# Side-chain recognition between a nanobody and an alpha/beta hydrolase

The target is an alpha/beta hydrolase from Bacillaceae, possibly a single domain of it.

Target sequence: MRIEKYKVETPKGTLQYNISGNGKPNIVLINGGSGPIEGWMKILPAISESSSVFSYNRFGVAGSDKPKESQDGFNIVNTLREALTSVGFKPPFLLAGHS

Starting nanobody, numbered sequentially along the chain: QVQLVESGGGSVQAGGSLRLSCAASGYTSRIQYVGWFRQAPGKEREGVAALDLGDGETYYADSVKGRFTVSLDNAKNTVYLQMNSLKPEDTALYYCAAVLFDITNPFEPSFYRYWGQGTQVTVSA

Structure prediction before any mutation:
């Protein structure tokens, strides 16, 4: 499975993302640590069967910009929110993550 | 993976009508929204009408409400923009665009991933 990547501009830099699938609800995948989008490849086909699924590379990962600030929990969440807003990805979201 | 081709543009006198077509090909079953946008010389691209393919809901800019109608022919994978009571102010290059996910503002051009080449509409007084 090839994962097509796009870029979104945020106030703190440009991030790579993918949206796979189609339908509702909109699902947001939250990467643990420095894991790239490709870390979801095993489950992405199943979860995108009936939903649109957003995943992204955090600052400092793959083709995303280097971070301009510390990557603590507050900054990571704010950056994700900015990216989703800039893409227009409509809430409510189902959130999924791994560690 | 989605290609869009507009047609049906042309010149018409004020008060006339035109129907634009947006023919979609490729992975068309994944399209969630089709939007119609227009850009006049020296102006920013603006949303005109949009269709949510998931539930059939339609959206119109205030400047075109009651004059323009968006519709879908599923069998032909084609979205239409019927433009009635045309005014000189409607003169612009008209684009169709598509996106594969639910979006917060159907009139925001930066939310749309796929774009056609545009078709010119000219309305003379």
């Amino acid at each position: 499975m090839r994962i097509e990547k796009y870029k979104v501009e945020t106030p703190k830099g440009t991030l790579q993302y993918n949206i796979s699938g189609n339908g509702k609800p909109n699902i947001v995948l939250i990467n643990g640590g420095s894991g790239p989008i490709e870390g979801w490849m095993k489950i992405l086909p199943a979860i995108s069967e009936s939903s649109s699924v957003f995943s992204y590379n955090r600052f400092g990962v793959a083709g995303s910009d280097k971070p301009k600030e510390s990557q603590d929990g507050f900054n990571i969440v704010n950056t994700l929110r900015e990216a989703l807003t800039s893409v227009g990805f409509k809430p409510p979201f189902l959130l999924a993550g791994h560690s | 993976q989605v290609q869009l081709v507009e047609s049906g543009g042309g010149s018409v006198q004020a008060g006339g009508s035109l129907r634009l077509s947006c023919a979609a090909s490729g992975y068309t079953s994944r399209i969630q929204y089709v939007g119609w946008f227009r850009q006049a010389p020296g102006k920013e691209r603006e949303g005109v009408a949009a269709l949510d393919l998931g539930d059939g809901e339609t959206y119109y800019a205030d400047s075109v409400k009651g004059r323009f109608t968006v519709s879908l022919d599923n069998a032909k994978n084609t979205v239409y923009l019927q433009m009635n009571s045309l005014k000189p102010e409607d003169t612009a290059l008209y684009y169709c665009a598509a996106v594969l996910f639910d979006i917060t503002n159907p009139f925001e051009p930066s939310f749309y991933r796929y774009w056609g080449q545009g078709t010119q509409v000219t309305v003379s007084a």

All structures and binding outcomes described here come from computation, not measurement.

## 1. L100→Q

In the binder's CDR3, L100 only grazes target G21, N22 and S52. The glutamine candidate performs about the same in silico, so the starting design remains the baseline. Q100 hydrogen-bonds to target S52 through its backbone, with no evident benefit.

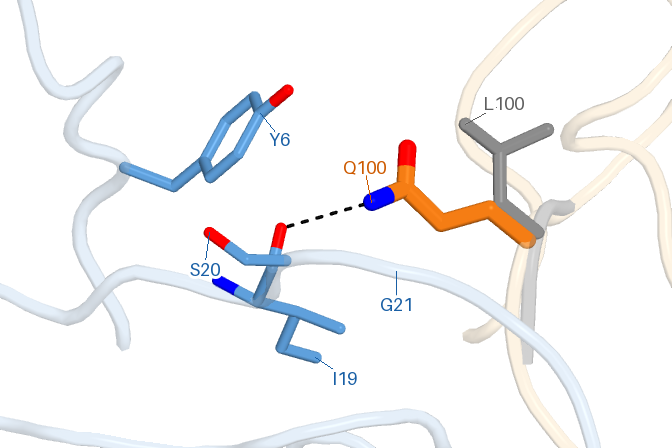
L100→Q near target Y6, I19, S20 and G21, with the old side chain gray, the new one orange and target residues blue. Only one of the repeated predictions is pictured each time, with dashes for its possible hydrogen bonds; the text counts only contacts that most of the models share.

## 2. L100→Q + F101→Y

The same glutamine is paired with tyrosine in place of binder F101, whose ring rests against the hydrophobic target residues I19, V87 and F89. The calculation favors this pair, which becomes the baseline.

Y101 keeps the ring contacts and adds a hydrogen bond to the backbone of target V87. Q100 now lies against target I19 and bonds to the I19 and G21 backbones as well as S52, while the binder's S29 backbone bonds to target N22. Since glutamine alone is neutral, the tyrosine hydroxyl probably supplies the gain, perhaps in cooperation with Q100.

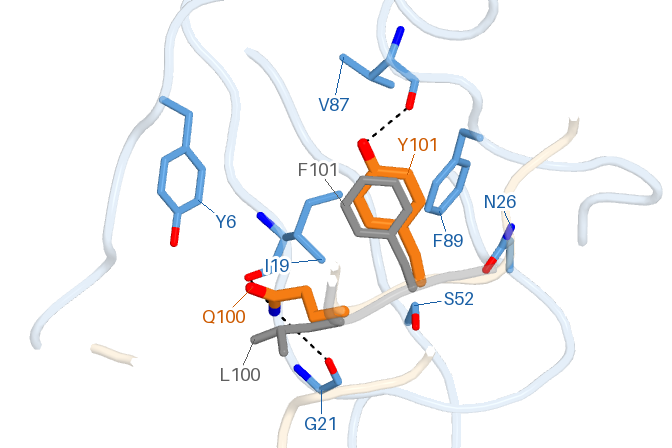
L100→Q + F101→Y among target Y6, I19, G21, N26, S52, V87 and F89.

## 3. D52→G

Binder D52, in CDR2, forms a salt bridge with target K24. With glycine here, the candidate underperforms in silico and is dropped. G52 has no stable contact, and binder D55 also loses its salt bridge to K24. Hydrogen bonds from binder S29 and Q32 to target N22 and G23 disappear too, suggesting that the aspartate helps hold this whole target loop against the binder.

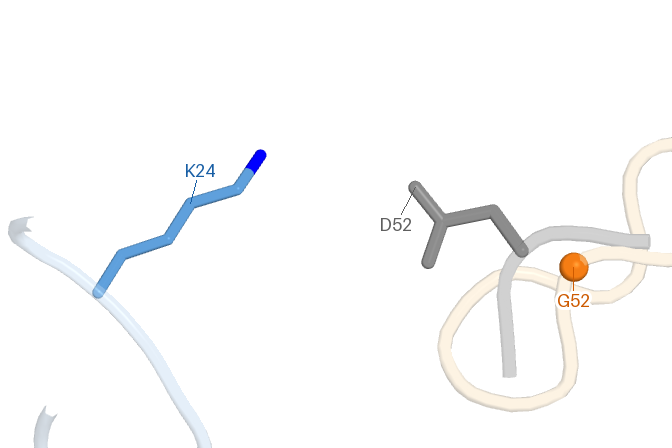
D52→G beside target K24.

## 4. R30→N + Q100→G

R30, in the binder's CDR1, pairs with the charge of target E4, while binder Q100 engages target I19, G21 and S52. The double substitution is disfavored by the calculation, and the baseline stands.

N30 merely brushes target G21 and N22, and G100 keeps only its backbone bond to S52. Binder Q1 loses a hydrogen bond to target E4, although the binder's I31 backbone gains one to N22. Either the missing salt bridge or the missing glutamine contacts could be responsible.

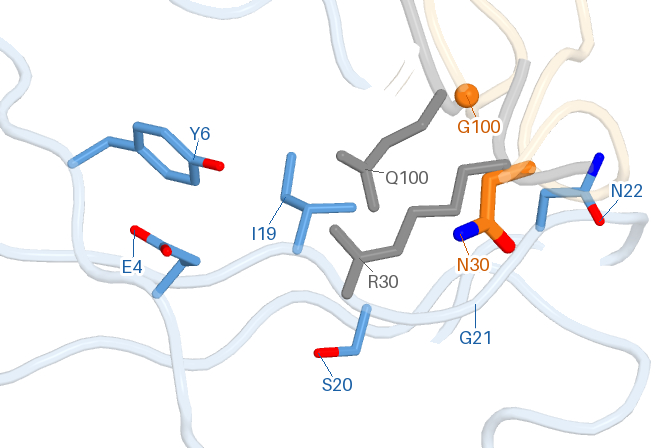
R30→N + Q100→G with target E4, Y6, I19, S20, G21 and N22.

## 5. Y101→F + R113→K

Binder Y101 occupies the hydrophobic patch and bonds to target V87. R113, also in CDR3, leans on target Y6 and hydrogen-bonds to Y17. Together these conservative substitutions underperform in silico, and neither is kept.

F101 retains the packing without the hydrogen bond, whereas K113 retains the hydrogen bond without the packing. Binder Q100 also loses its bond to target G21, and binder D102 its packing against K24. The cost cannot be assigned to either substitution alone.

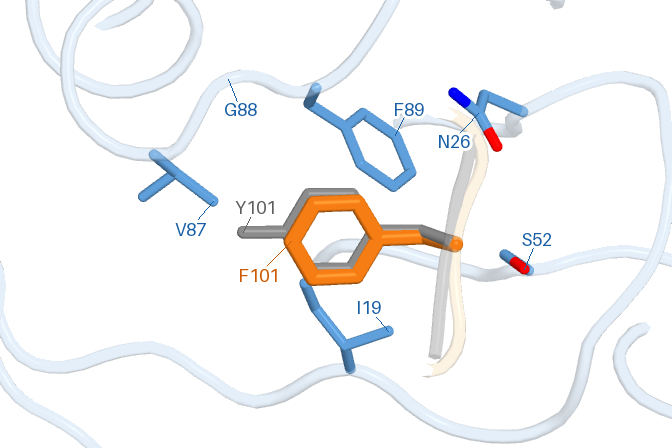
Y101→F amid target I19, N26, S52, V87, G88 and F89.

## 6. Y33→V

Y33, in the binder's CDR1, makes no lasting contact with the target. Valine outperforms it in silico and joins the baseline. V33 has no lasting contact either, but binder I103 now meets target G88, and the bond from binder S29 to target N22 lapses. The contacts do not explain the gain, though a smaller residue might let the binding loops settle differently.

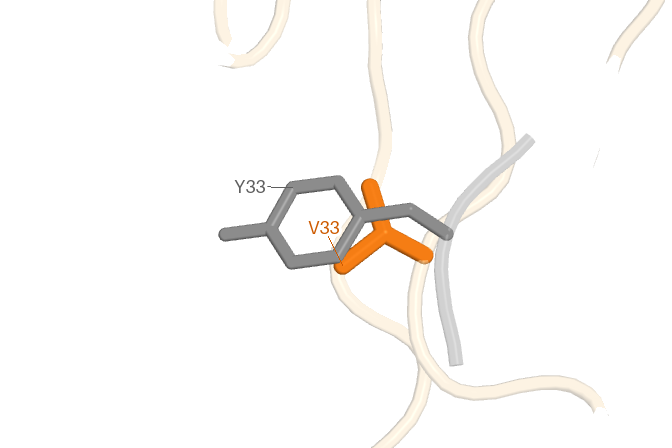
Y33→V, with no target residue near enough to be drawn.

## 7. R113→L

Leucine replaces the binder arginine that spans target Y6 and Y17. The calculation disfavors it, so R113 stays. L113 still touches Y6, but its hydrocarbon side chain cannot hydrogen-bond to Y17. Binder Y114 gains a bond to Y6, while binder R30 and Q100 lose their links to target E4 and G21. Packing alone appears insufficient here.

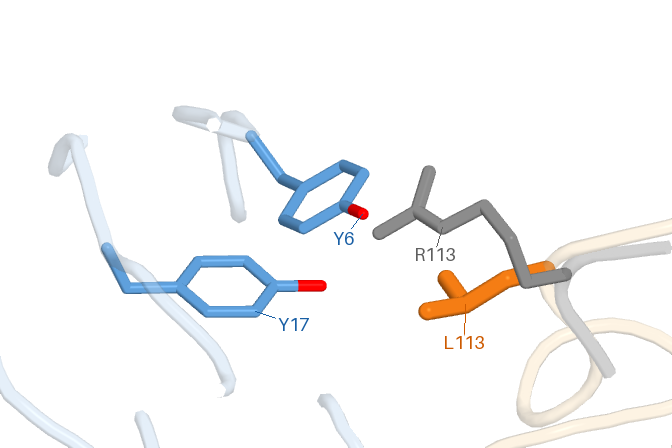
R113→L next to target Y6 and Y17.

## 8. S29→E

Binder S29, in CDR1, makes only glancing contact with target N22. Glutamate is neither favored nor disfavored by the calculation, leaving the baseline unchanged. E29 bonds to N22 through its backbone, as serine does in some earlier candidates, so the added carboxylate seems to find no useful partner.

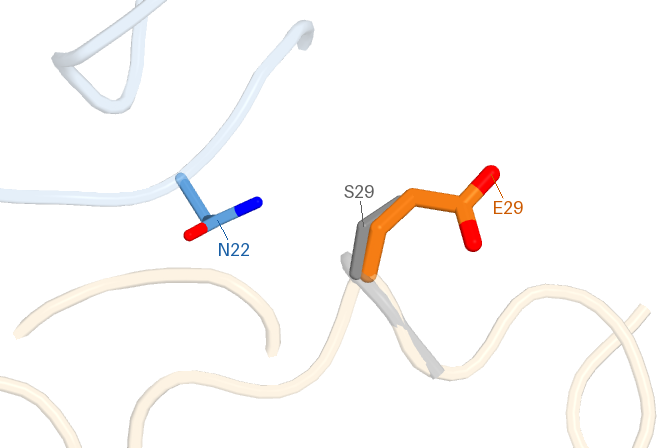
S29→E beside target N22.

## 9. D102→N

D102, in the binder's CDR3, lies against target K24 and K90, forms a salt bridge with K24, and uses its backbone to bond to target N26 and K90. Its amide counterpart underperforms by a wide margin in silico and is discarded.

N102 preserves the N26 and K90 contacts but lets go of K24. Binder R30 and Q100 again lose their links to target E4 and G21. Because asparagine nearly matches aspartate in shape, the missing negative charge is the likely cause.

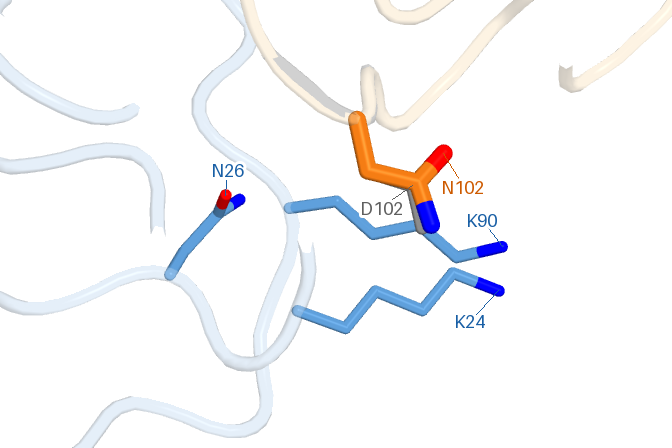
D102→N with target K24, N26 and K90.

## 10. R113→N

A short amide takes the place of binder R113, the partner of target Y6 and Y17. This candidate is strongly disfavored by the calculation and is not kept. N113 holds no stable contact, presumably because it cannot reach the tyrosines. A restored bond from binder S29 to target N22 does not compensate.

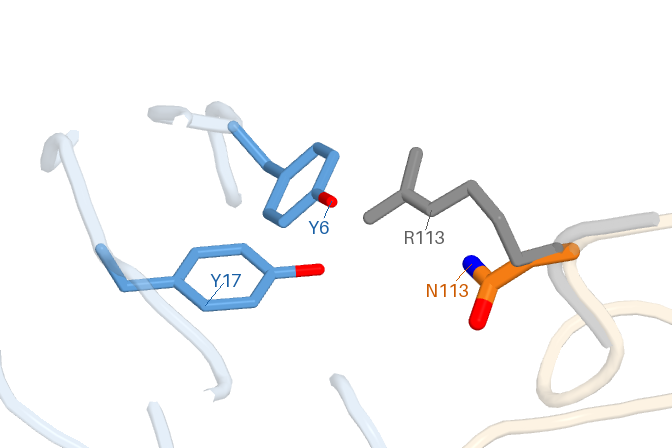
R113→N near target Y6 and Y17.

## 11. R113→Q

Glutamine, a methylene longer than asparagine, now replaces the binder arginine at target Y6 and Y17. It underperforms the baseline in silico, and arginine remains. Q113 likewise fails to engage the tyrosines, while binder S29 regains its bond to target N22. The contacts do not show why the penalty is milder than for asparagine, though length may help.

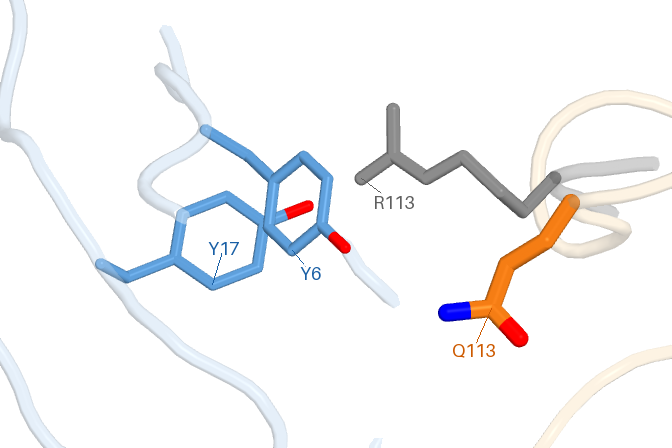
R113→Q near target Y6 and Y17.

## 12. R113→E

This substitution reverses the binder's charge where R113 meets target Y6 and Y17. The calculation disfavors it heavily, and the baseline holds. E113 leaves both tyrosines and only skims target I19. Binder R30 parts from target E4, and binder I103 from G88. Glutamate fares worse than the similarly sized glutamine, which suggests that negative charge adds to the cost of the lost contacts.

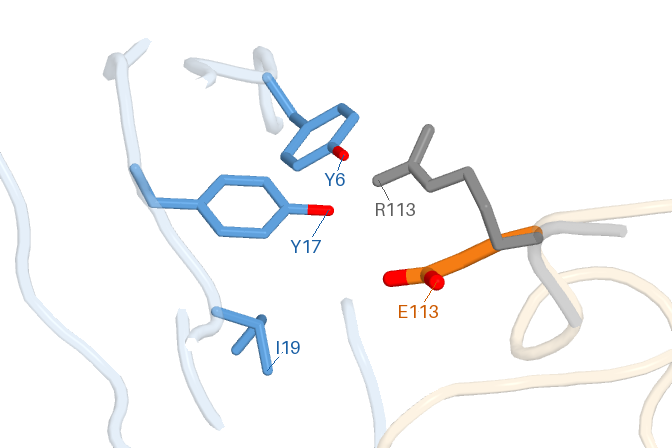
R113→E with target Y6, Y17 and I19.

## 13. Y101→F

Only the hydroxyl is removed from binder Y101, which sits against target I19, V87 and F89 and bonds to the V87 backbone. In silico, phenylalanine underperforms, so tyrosine is retained. The ring contacts survive, but the hydrogen bond goes, as does the contact of binder I103 with target G88. This isolates the value of the hydroxyl, which probably anchors the ring to the target's main chain.

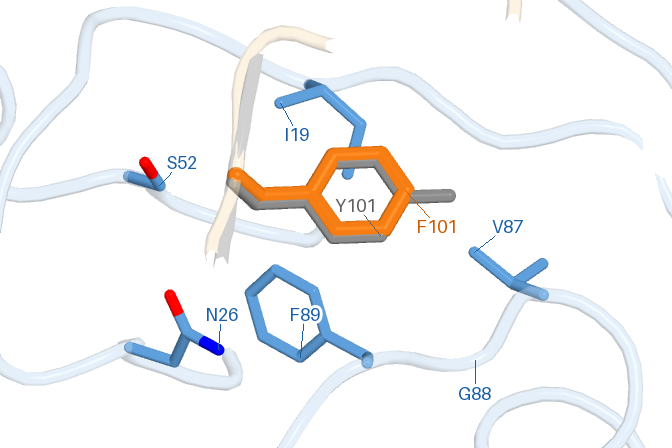
Y101→F among target I19, N26, S52, V87, G88 and F89.

## 14. Y101→D

Aspartate replaces the binder's aromatic ring at target I19, V87 and F89. The candidate underperforms severely in silico and is set aside. No reliable binding arrangement emerges, so new contacts cannot be assigned. A short, charged side chain would plausibly leave the hydrophobic patch uncovered and be costly to remove from water.

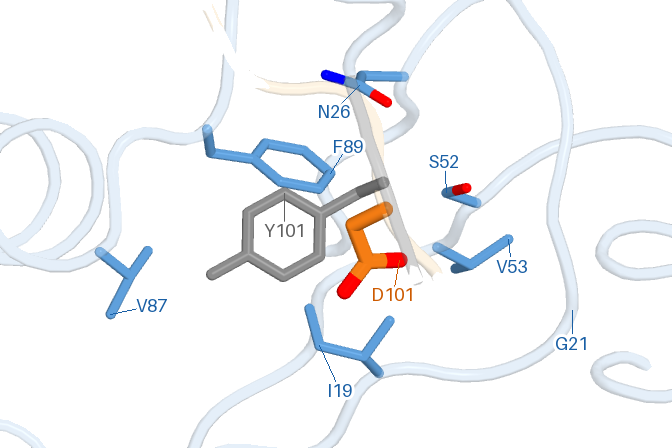
Y101→D, overlaid on the baseline's pose, with target I19, G21, N26, S52, V53, V87 and F89.

## 15. Q32→H

Q32, in the binder's CDR1, hydrogen-bonds to the backbone of target G23. Histidine is favored by the calculation and enters the baseline.

H32 nestles against target N22, G23 and K24 and hydrogen-bonds to N22 and K24. The backbones of binder S29 and I31 also bond to N22. Binder D55 now presses against K24, while D102 gives up that packing but keeps its salt bridge. The imidazole probably suits this loop because it combines a flat surface with hydrogen-bonding nitrogens.

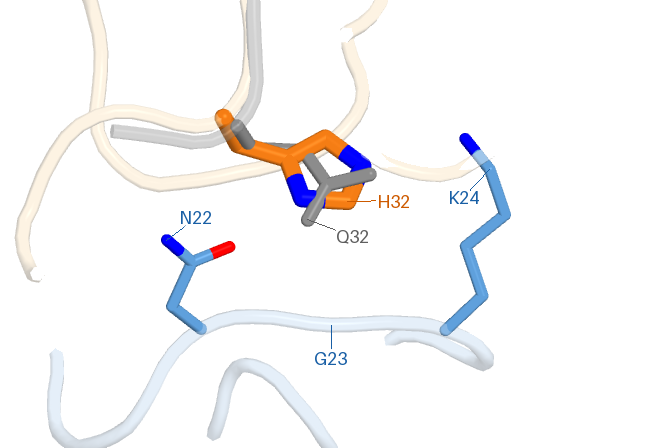
Q32→H alongside target N22, G23 and K24.

## 16. Y101→L + D102→N

Binder Y101 covers target I19, V87 and F89, and its neighbor D102 engages target K24, N26 and K90. Replacing both is strongly disfavored by the calculation, and neither substitution is adopted. The model finds no dependable bound arrangement. D102→N is already very costly alone on an earlier baseline, so leucine's share is unknown.

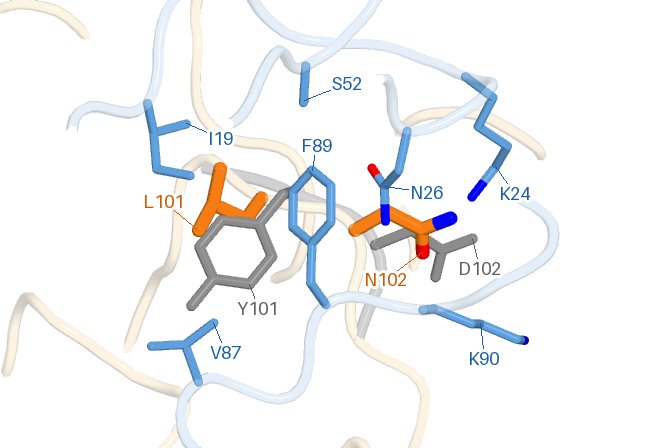
Y101→L + D102→N, overlaid on the baseline's pose, with target I19, K24, N26, S52, V87, F89 and K90.

## What the predictions favor

The best design carries Q32→H + Y33→V + L100→Q + F101→Y. It far outperforms the starting nanobody in silico, and its interface is predicted with confidence.

Final sequence: QVQLVESGGGSVQAGGSLRLSCAASGYTSRIHVVGWFRQAPGKEREGVAALDLGDGETYYADSVKGRFTVSLDNAKNTVYLQMNSLKPEDTALYYCAAVQYDITNPFEPSFYRYWGQGTQVTVSA

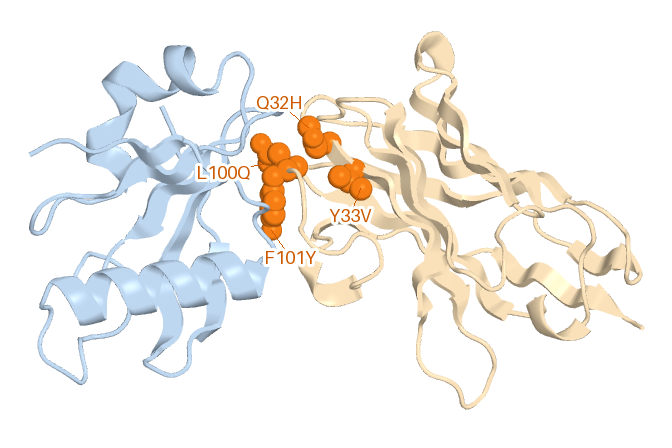
The final complex, with the target pale blue, the binder pale orange and the side chains that differ from the start as orange spheres.

The predictions favor a binder with tyrosine at 101, covering target I19, V87 and F89 while bonding to the V87 backbone. Around target K24 they favor aspartates at binder positions 52 and 102, with histidine at 32 along the N22–K24 loop. At binder position 113, arginine is the only residue tried that engages both target Y6 and Y17.

In supporting roles, binder Q100 reaches the target backbone when Y101 is present, and valine is preferred to tyrosine at 33, apparently indirectly. Position 29 accepts serine or glutamate. The calculations argue against removing the acids at 52 or 102, stripping the hydroxyl from Y101, shortening R113, and especially placing a negative charge at 101 or 113.